Nanobody variants against the DM10 domain of nucleoside diphosphate kinase homolog 7

The target was the DM10 domain of human nucleoside diphosphate kinase homolog 7: HSERFVFIAEWYDPNASLLRRYELLFYPGDGSVEMHDVKNHRTFLKRTKYDNLHLEDLFIGNKVNVFSRQLVLIDYGDQYTARQLGSRK

The starting nanobody, numbered sequentially rather than by an antibody scheme, was: EVQLVESGGGVVQPGGSLRLSCAASGFEVRYSFLYWYRQAAGIERELIASITPEGDIKYVDSVKGRFTISRDNSENTMYLQMNSLRAEDTGLYYCAKKFNLRNIFATNLDEGSFVWGQGTLVTVSS

Modelled complex:
């Protein structure tokens, strides 16, 4: 049983000149991340450890880097995350 | 503290109009899948209108042409303009936000997580 948080993240794809949306999953127990393409219902990044993202970075409006992509967290991805993290600024 | 608060309900005569508001807090309506539902006495809630972050809008046939969903991103508020009201439109009207974007094609109330407002009552009677 591992806790996870889910956000909707937006990335401006400069090659396609359009915005892409991902679910960004963060597992605080081991510091791993996972990403899924929202529109295509596909895994974009399989779960992997990523030391440069921390729980304190996870709030609506924040810009976070996941490898080479700067993402904007635009919404919560599930009700659990909204309840647990929804008062953060 | 994702919250939705409906307002604008009331008593109107058949053929009348009402505008419902759904004030959102804790999230931005411009990025959200948002819905209007209604519930008449003795039946299940029914979906009546939806809007996507891209601005794509759908209505059920029974309200199409009479109801208009819209949003004001700067006021973080969704609206439902209801015209040509009929007695069968009487009910409790809810706005809702859907989480779980992987199920964006699912319309079943039992799938994914919804956040609901408290509802606003619309009564159409002479």
């Amino acid at each position: 049983h591992s806790e996870r948080f889910v956000f909707i993240a937006e990335w401006y794809d400069p090659n396609a000149s359009l915005l892409r949306r991902y679910e960004l999953l963060f597992y605080p127990g081991d510091g791993s991340v996972e990403m899924h393409d929202v529109k295509n219902h596909r895994t974009f990044l399989k779960r992997t450890k990523y030391d440069n993202l921390h729980l304190e970075d996870l709030f609506i409006g924040n810009k976070v880097n996941v490898f080479s992509r700067q993402l904007v967290l635009i919404d919560y991805g599930d009700q659990y995350t909204a309840r647990q993290l929804g008062s953060r600024k | 503290e994702v919250q939705l608060v409906e307002s604008g309900g009331g008593v109107v005569q058949p053929g009348g109009s009402l505008r419902l508001s759904c004030a959102a807090s804790g999230f931005e309506v411009r990025y959200s899948f948002l819905y209007w539902y209604r519930q008449a006495a003795g039946i299940e809630r029914e979906l009546i209108a939806s809007i996507t972050p891209e601005g794509d809008i759908k209505y059920v046939d029974s309200v199409k042409g009479r109801f208009t969903i819209s949003r004001d991103n700067s006021e973080n508020t969704m609206y439902l303009q209801m015209n040509s009201l009929r007695a069968e439109d009487t009910g409790l009207y809810y706005c809702a936000k859907k989480f779980n974007l992987r199920n964006i094609f699912a319309t079943n109330l039992d799938e994914g997580s919804f956040v609901w407002g408290q509802g606003t009552l619309v009564t159409v009677s002479s």

Nothing was measured in an assay; all structures and effects on binding were computed predictions.

R102K/F105W, in CDR3, appeared to leave predicted binding about as strong as that of the template, meaning the best design so far, here the starting one. R102 had rested against target E23 and H36, whereas the lysine lay against target H41. W105 reached target S2 and R4 and hydrogen-bonded to the S2 backbone. These new contacts brought no net benefit, and neither change was kept.

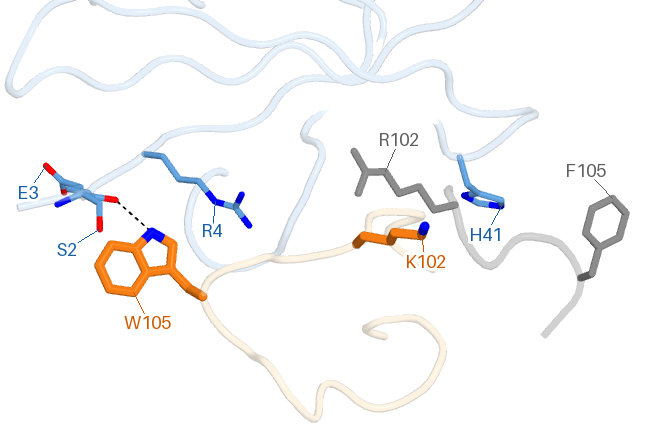
R102K/F105W near target S2, E3, R4 and H41, with old side chains gray, new ones orange and target residues blue. These views use one predicted model apiece and draw its polar contacts as dashes; the text follows the consensus of the predictions, so the two can differ.

Once S113N/F114V was in the sequence, predicted affinity was higher. S113 had only grazed target Q79, but the longer asparagine hydrogen-bonded to its backbone. Binder position 114 stayed marginal, and binder E54 lost its salt bridge to target R21. The new hydrogen bond was a plausible cause of the gain, although the two changes were not separated. This variant became the template.

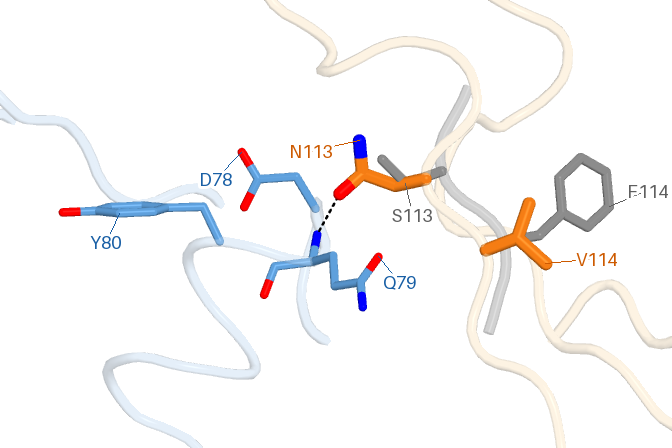
S113N/F114V beside target D78, Q79 and Y80.

Next came I104V/F105W. Relative to the template, modelled affinity was neither raised nor lowered. The shorter valine gave up target H41, while the aromatic residue at binder position 105 left target H36 to lean on H41 and hydrogen-bond to it. One binder residue may simply have taken over from its neighbour, and the template was retained.

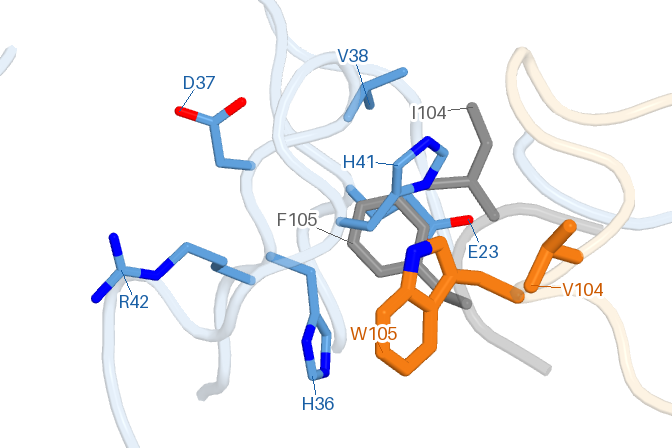
I104V/F105W with target E23, H36, V38 and H41.

N108S/V115S was likely a wash for predicted binding. Binder position 108 had no stable partner before or after, and S115 replaced valine's nonpolar contact with target Q79 by a hydrogen bond. The binder shifted, restoring the salt bridge from its E54 to target R21, yet this did not displace the template.

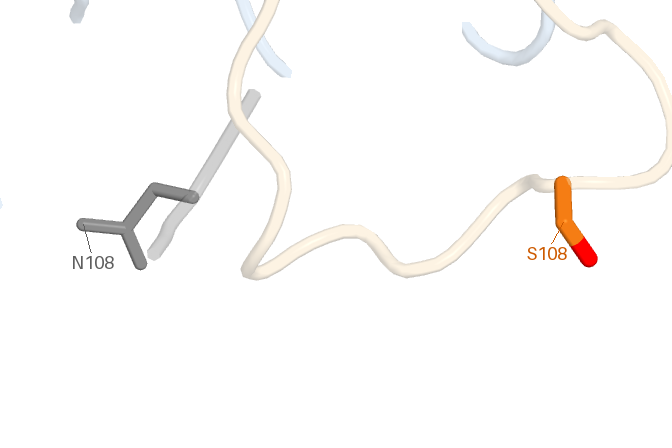
N108S, with no target residue near enough to be drawn.

Seemingly, the I104L/T107D variant had the same computed affinity as the template. Leucine, an isomer of isoleucine, preserved the contact with target H41. D107 hydrogen-bonded to target R4 through its own backbone, an interaction that needs no negative charge. Elsewhere, binder E54 regained target R21 while binder F99 lost target A82, so gains and losses may have cancelled. The pair was dropped.

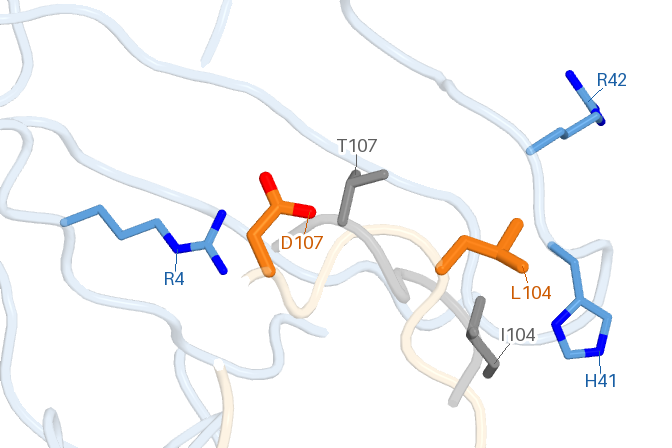
I104L/T107D near target R4, H41 and R42.

F105H/L109G appeared to render the binder no more or less potent than the template in predicted binding. Histidine kept a ring against target H36, added a hydrogen bond to it, and bonded through its backbone to target R4. Binder position 109 made no lasting contact either way. The extra polar contacts earned no advantage, perhaps because such groups must first give up bonds to water, and the template stood.

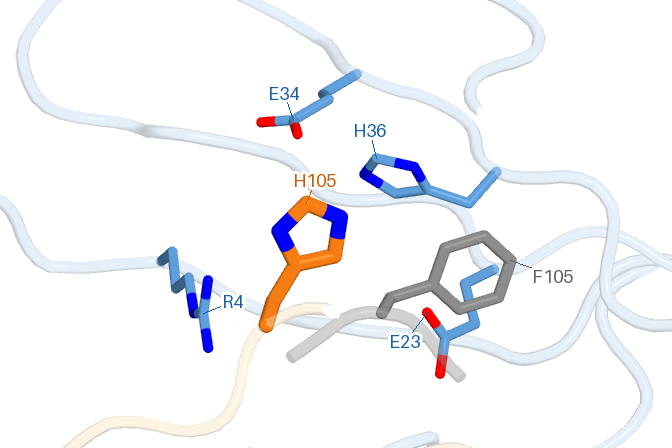
F105H among target R4, E23, E34 and H36.

With F105W/N108K in the sequence, expected affinity was essentially unchanged. The binder moved, and neither new side chain held on to the target. Binder R102 took over target H36 from F105 and formed a salt bridge with target E23, which may have compensated for the lost aromatic contact. Neither change was carried forward.

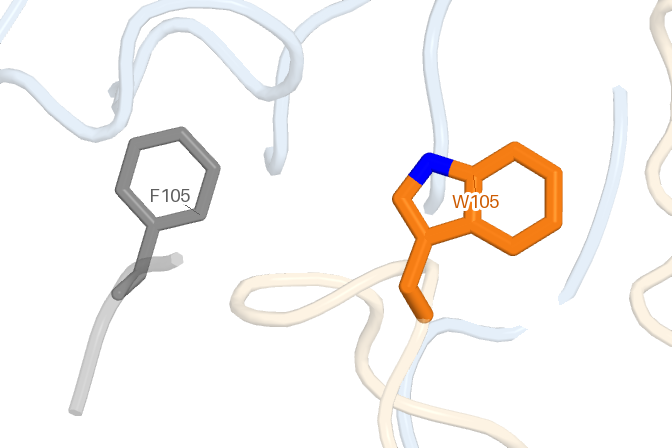
F105W, with no target residue within drawing distance.

Consider I104T/F105I, which left modelled affinity level with the template's. T104 let go of target H41, but in the shifted pose I105 touched both that residue and target H36, and binder A106 and T107 hydrogen-bonded to target R4. Binder position 105 apparently did not need an aromatic ring. The template remained in place.

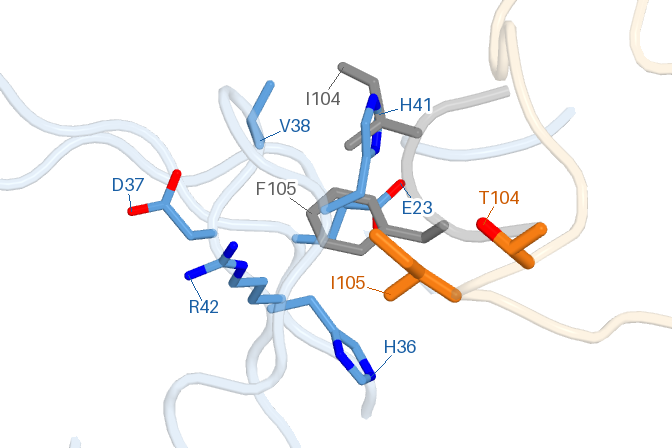
I104T/F105I facing target E23, H36, V38 and H41.

I104T/T107D was predicted to be a wash. Neither new residue engaged the target steadily, and the binder settled differently, with its L101 against target V38 and its R102 bonded to target H41. Losing the isoleucine's contact had again carried no net cost, suggesting that binder position 104 contributed little. This pair was also set aside.

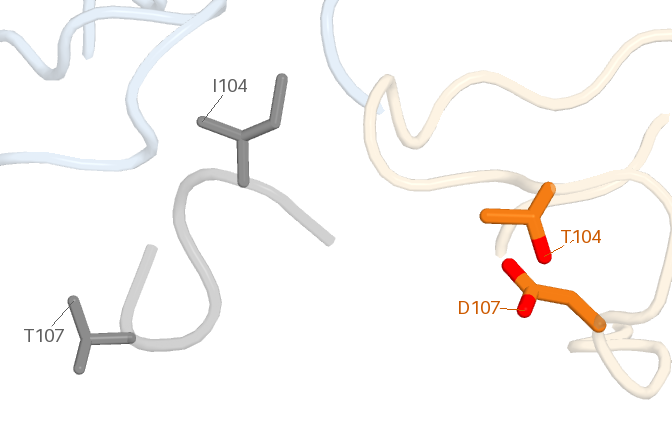
I104T/T107D, with no target residue close enough to show.

The F99H/I104N variant's predicted affinity seemed far lower than the template's, and it was rejected. F99 had lain across target Y76, G77, D78, Q79 and A82, where a strand runs through a loop into a helix. The variant could not be placed reliably on the target, so no new contacts could be read. Since binder position 104 had tolerated other residues, exchanging F99 for a smaller, more polar ring was the likelier cause.

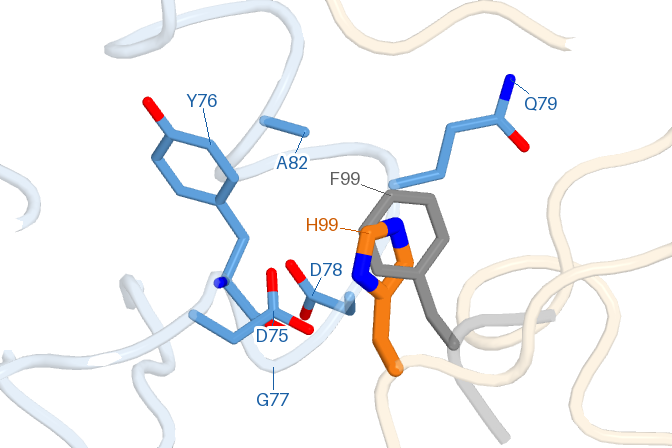
F99H by target Y76, G77, D78, Q79 and A82.

P53Y/N100G appeared to make predicted binding stronger than the template's. In CDR2, proline had only brushed target R21, whereas tyrosine lay against it, as aromatic rings often do with arginine. N100 had lacked a steady partner, and G100 lightly touched target I8, Y76 and G77. The binder shifted, bringing its L101 onto target R21, Y22 and V38, perhaps because glycine gave the loop room. Either change could have been responsible, and both entered the template.

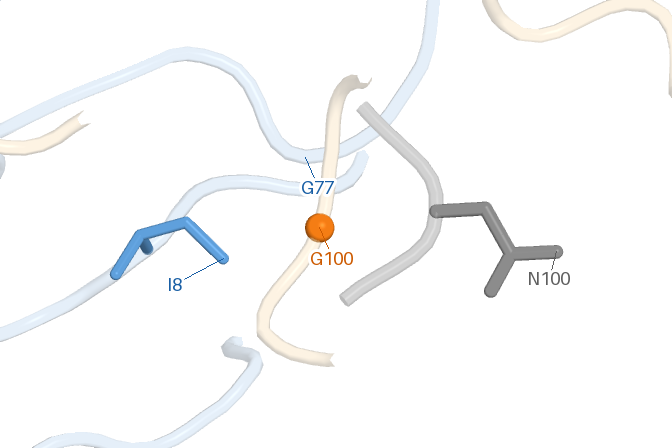
N100G next to target I8 and G77.

Once F33N/G112D was introduced, computed affinity was higher, and this variant became the template. The changed residues' own contacts did not explain the gain: position 33 in CDR1 had no stable target partner, and position 112 only skimmed target Q79 before and after. Elsewhere, binder R102 gained a salt bridge with target E23 and binder L101 left target Y22, so the effect may have come indirectly, through loop shape.

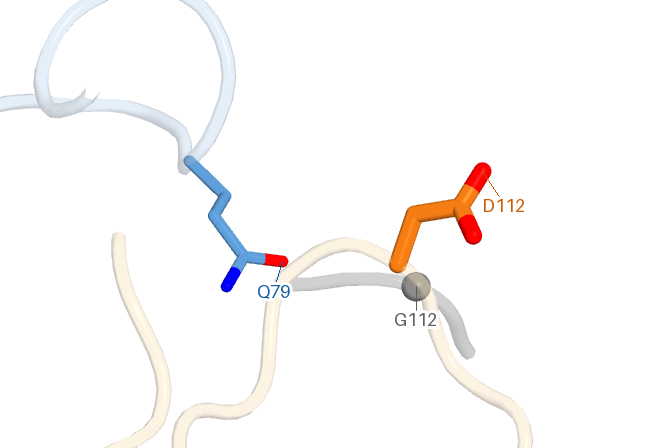
G112D alongside target Q79.

Next was E28I/D112G. Against the new template, predicted affinity neither rose nor fell. I28 found a hydrophobic partner in target I60, G112 lost the faint contact with target Q79, and binder R30 came near target R21, a like charge. Either D112 mattered little or I28 offset its removal. The template kept E28 and D112.

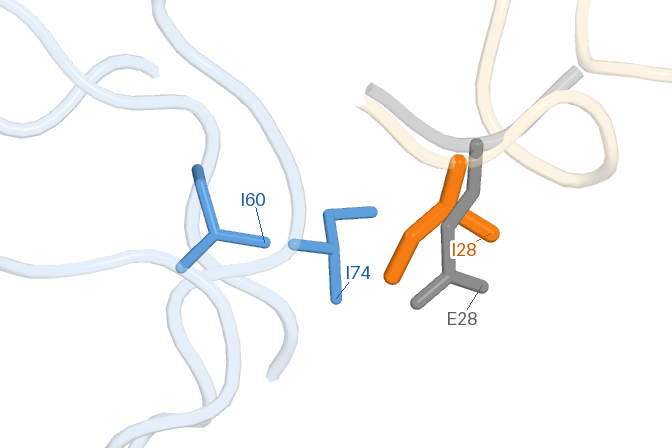
E28I near target I60 and I74.

F99I/R102V was likely a large setback for predicted binding. Isoleucine retained target Y76, D78 and Q79 but no longer reached A82. Valine touched target I8 and V38 but could not replace arginine's salt bridge to target E23. As the binder shifted, its L101 lost target I8 and V38, and its E54 lost the template's salt bridge to target K39. Both changes plausibly hurt, and both were discarded.

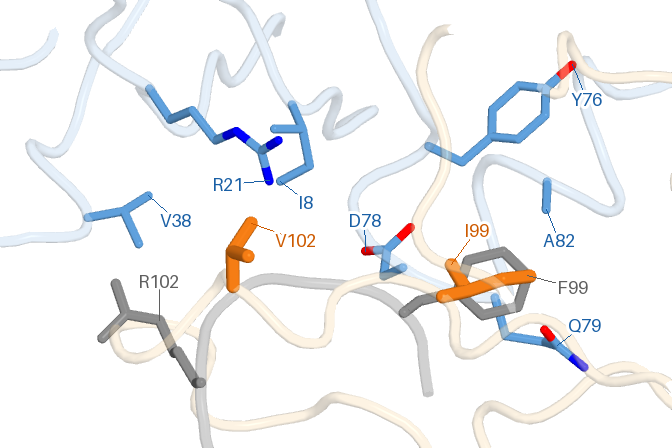
F99I/R102V with target I8, V38, Y76, D78, Q79 and A82.

Seemingly, the Y53F/I57T variant had lower modelled affinity than the template. Phenylalanine still lay against target R21, and binder position 57 had no steady contact in either form, but the salt bridge from binder E54 to target K39 disappeared. The tyrosine hydroxyl may have helped position CDR2, although an indirect effect of I57T could not be excluded. The variant was not kept.

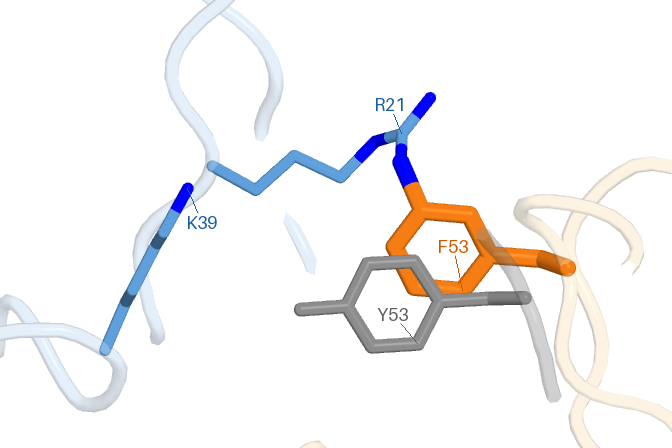
Y53F beside target R21 and K39.

F99Y/R102L appeared to render the binder far less potent than the template in predicted binding. Tyrosine covered target Y76 through Q79 but missed A82, possibly because its hydroxyl fitted poorly. Leucine touched target E23, L25 and H36 with no charge to offer the glutamate. Binder V2, E54 and L101 also lost target Y76, K39 and I8, respectively. The damage could not be assigned to one change, and the template stood.

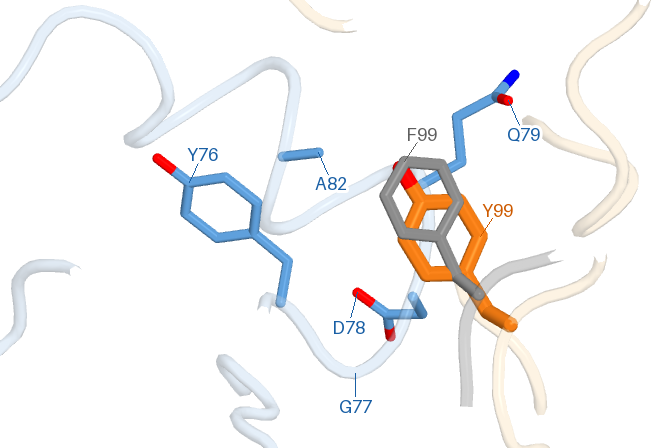
F99Y at target Y76, G77, D78, Q79 and A82.

With R102K/A106G in place, expected affinity was lower, and the pair was dropped. Lysine kept target V38 but lost the salt bridge to target E23, while binder position 106 had no stable contact before or after. Charge alone therefore seemed insufficient without arginine's longer reach and forked tip. This reading also fitted the neutral R102K/F105W variant, whose template had no such bridge to lose.

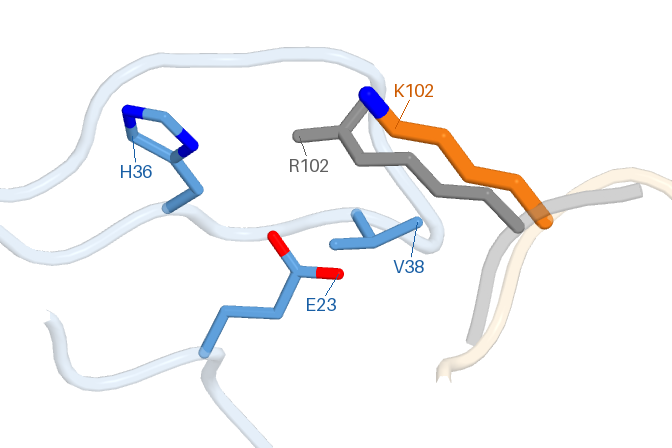
R102K near target E23, H36 and V38.

Consider R102L/V114N, which lowered predicted affinity sharply relative to the template and was rejected. Leucine sat against target E23, V38 and H41, again putting a nonpolar group where arginine had paired with the acid. N114 gained a hydrogen bond from its backbone to target Q79, but binder Y53 and E54 lost target R21 and K39. Since F99 was intact here, the result pointed to R102 as important in its own right, though V114N may have contributed.

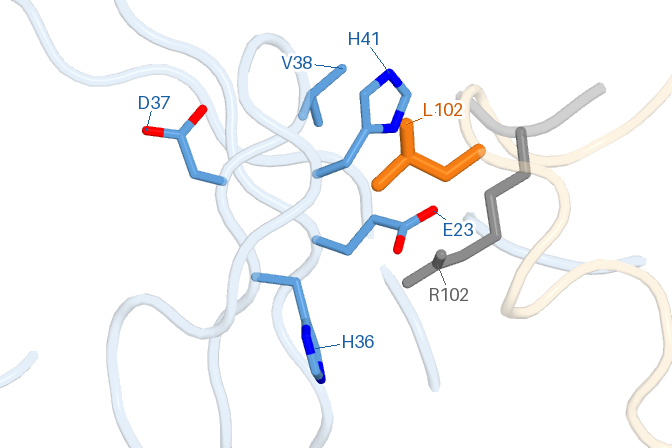
R102L among target E23, H36, D37, V38 and H41.

The best design overall carried F33N/P53Y/N100G/G112D/S113N/F114V. It ranked far above the start in the predictions, and its interface was modelled with moderate confidence. Its sequence was: EVQLVESGGGVVQPGGSLRLSCAASGFEVRYSNLYWYRQAAGIERELIASITYEGDIKYVDSVKGRFTISRDNSENTMYLQMNSLRAEDTGLYYCAKKFGLRNIFATNLDEDNVVWGQGTLVTVSS

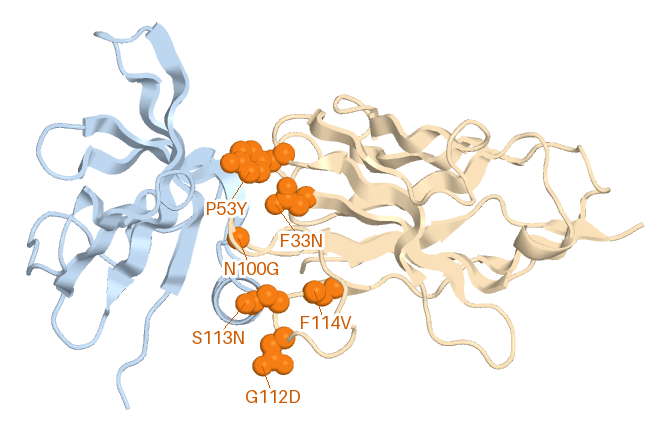
The whole final complex, with the target pale blue, the binder pale orange and side chains that differ from the start as orange spheres.

The predictions favored a binder built around two CDR3 side chains: a phenylalanine at 99 spanning target Y76, D78, Q79 and A82, and an arginine at 102 pairing with target E23 while resting on V38. Between them, they favored a glycine at 100, with hydrophobic L101 against target I8 and V38. They also favored an asparagine at 113 bonded to the backbone of target Q79, and a tyrosine at 53 on target R21, next to acidic E54 paired with target K39. Binder V2, Y31 and K97 completed the interface at target Y76, I74 and D75, respectively, but like E54 and L101 they were never varied.

Because changes came in pairs, each of these preferences remained an inference. The predictions argued against histidine, isoleucine or tyrosine at binder position 99, against nonpolar residues at 102 or even lysine once the salt bridge had formed, and against disturbing the CDR2 contacts with target R21 and K39 in the best design. Adding contacts through binder positions 104 to 109 brought no predicted gain.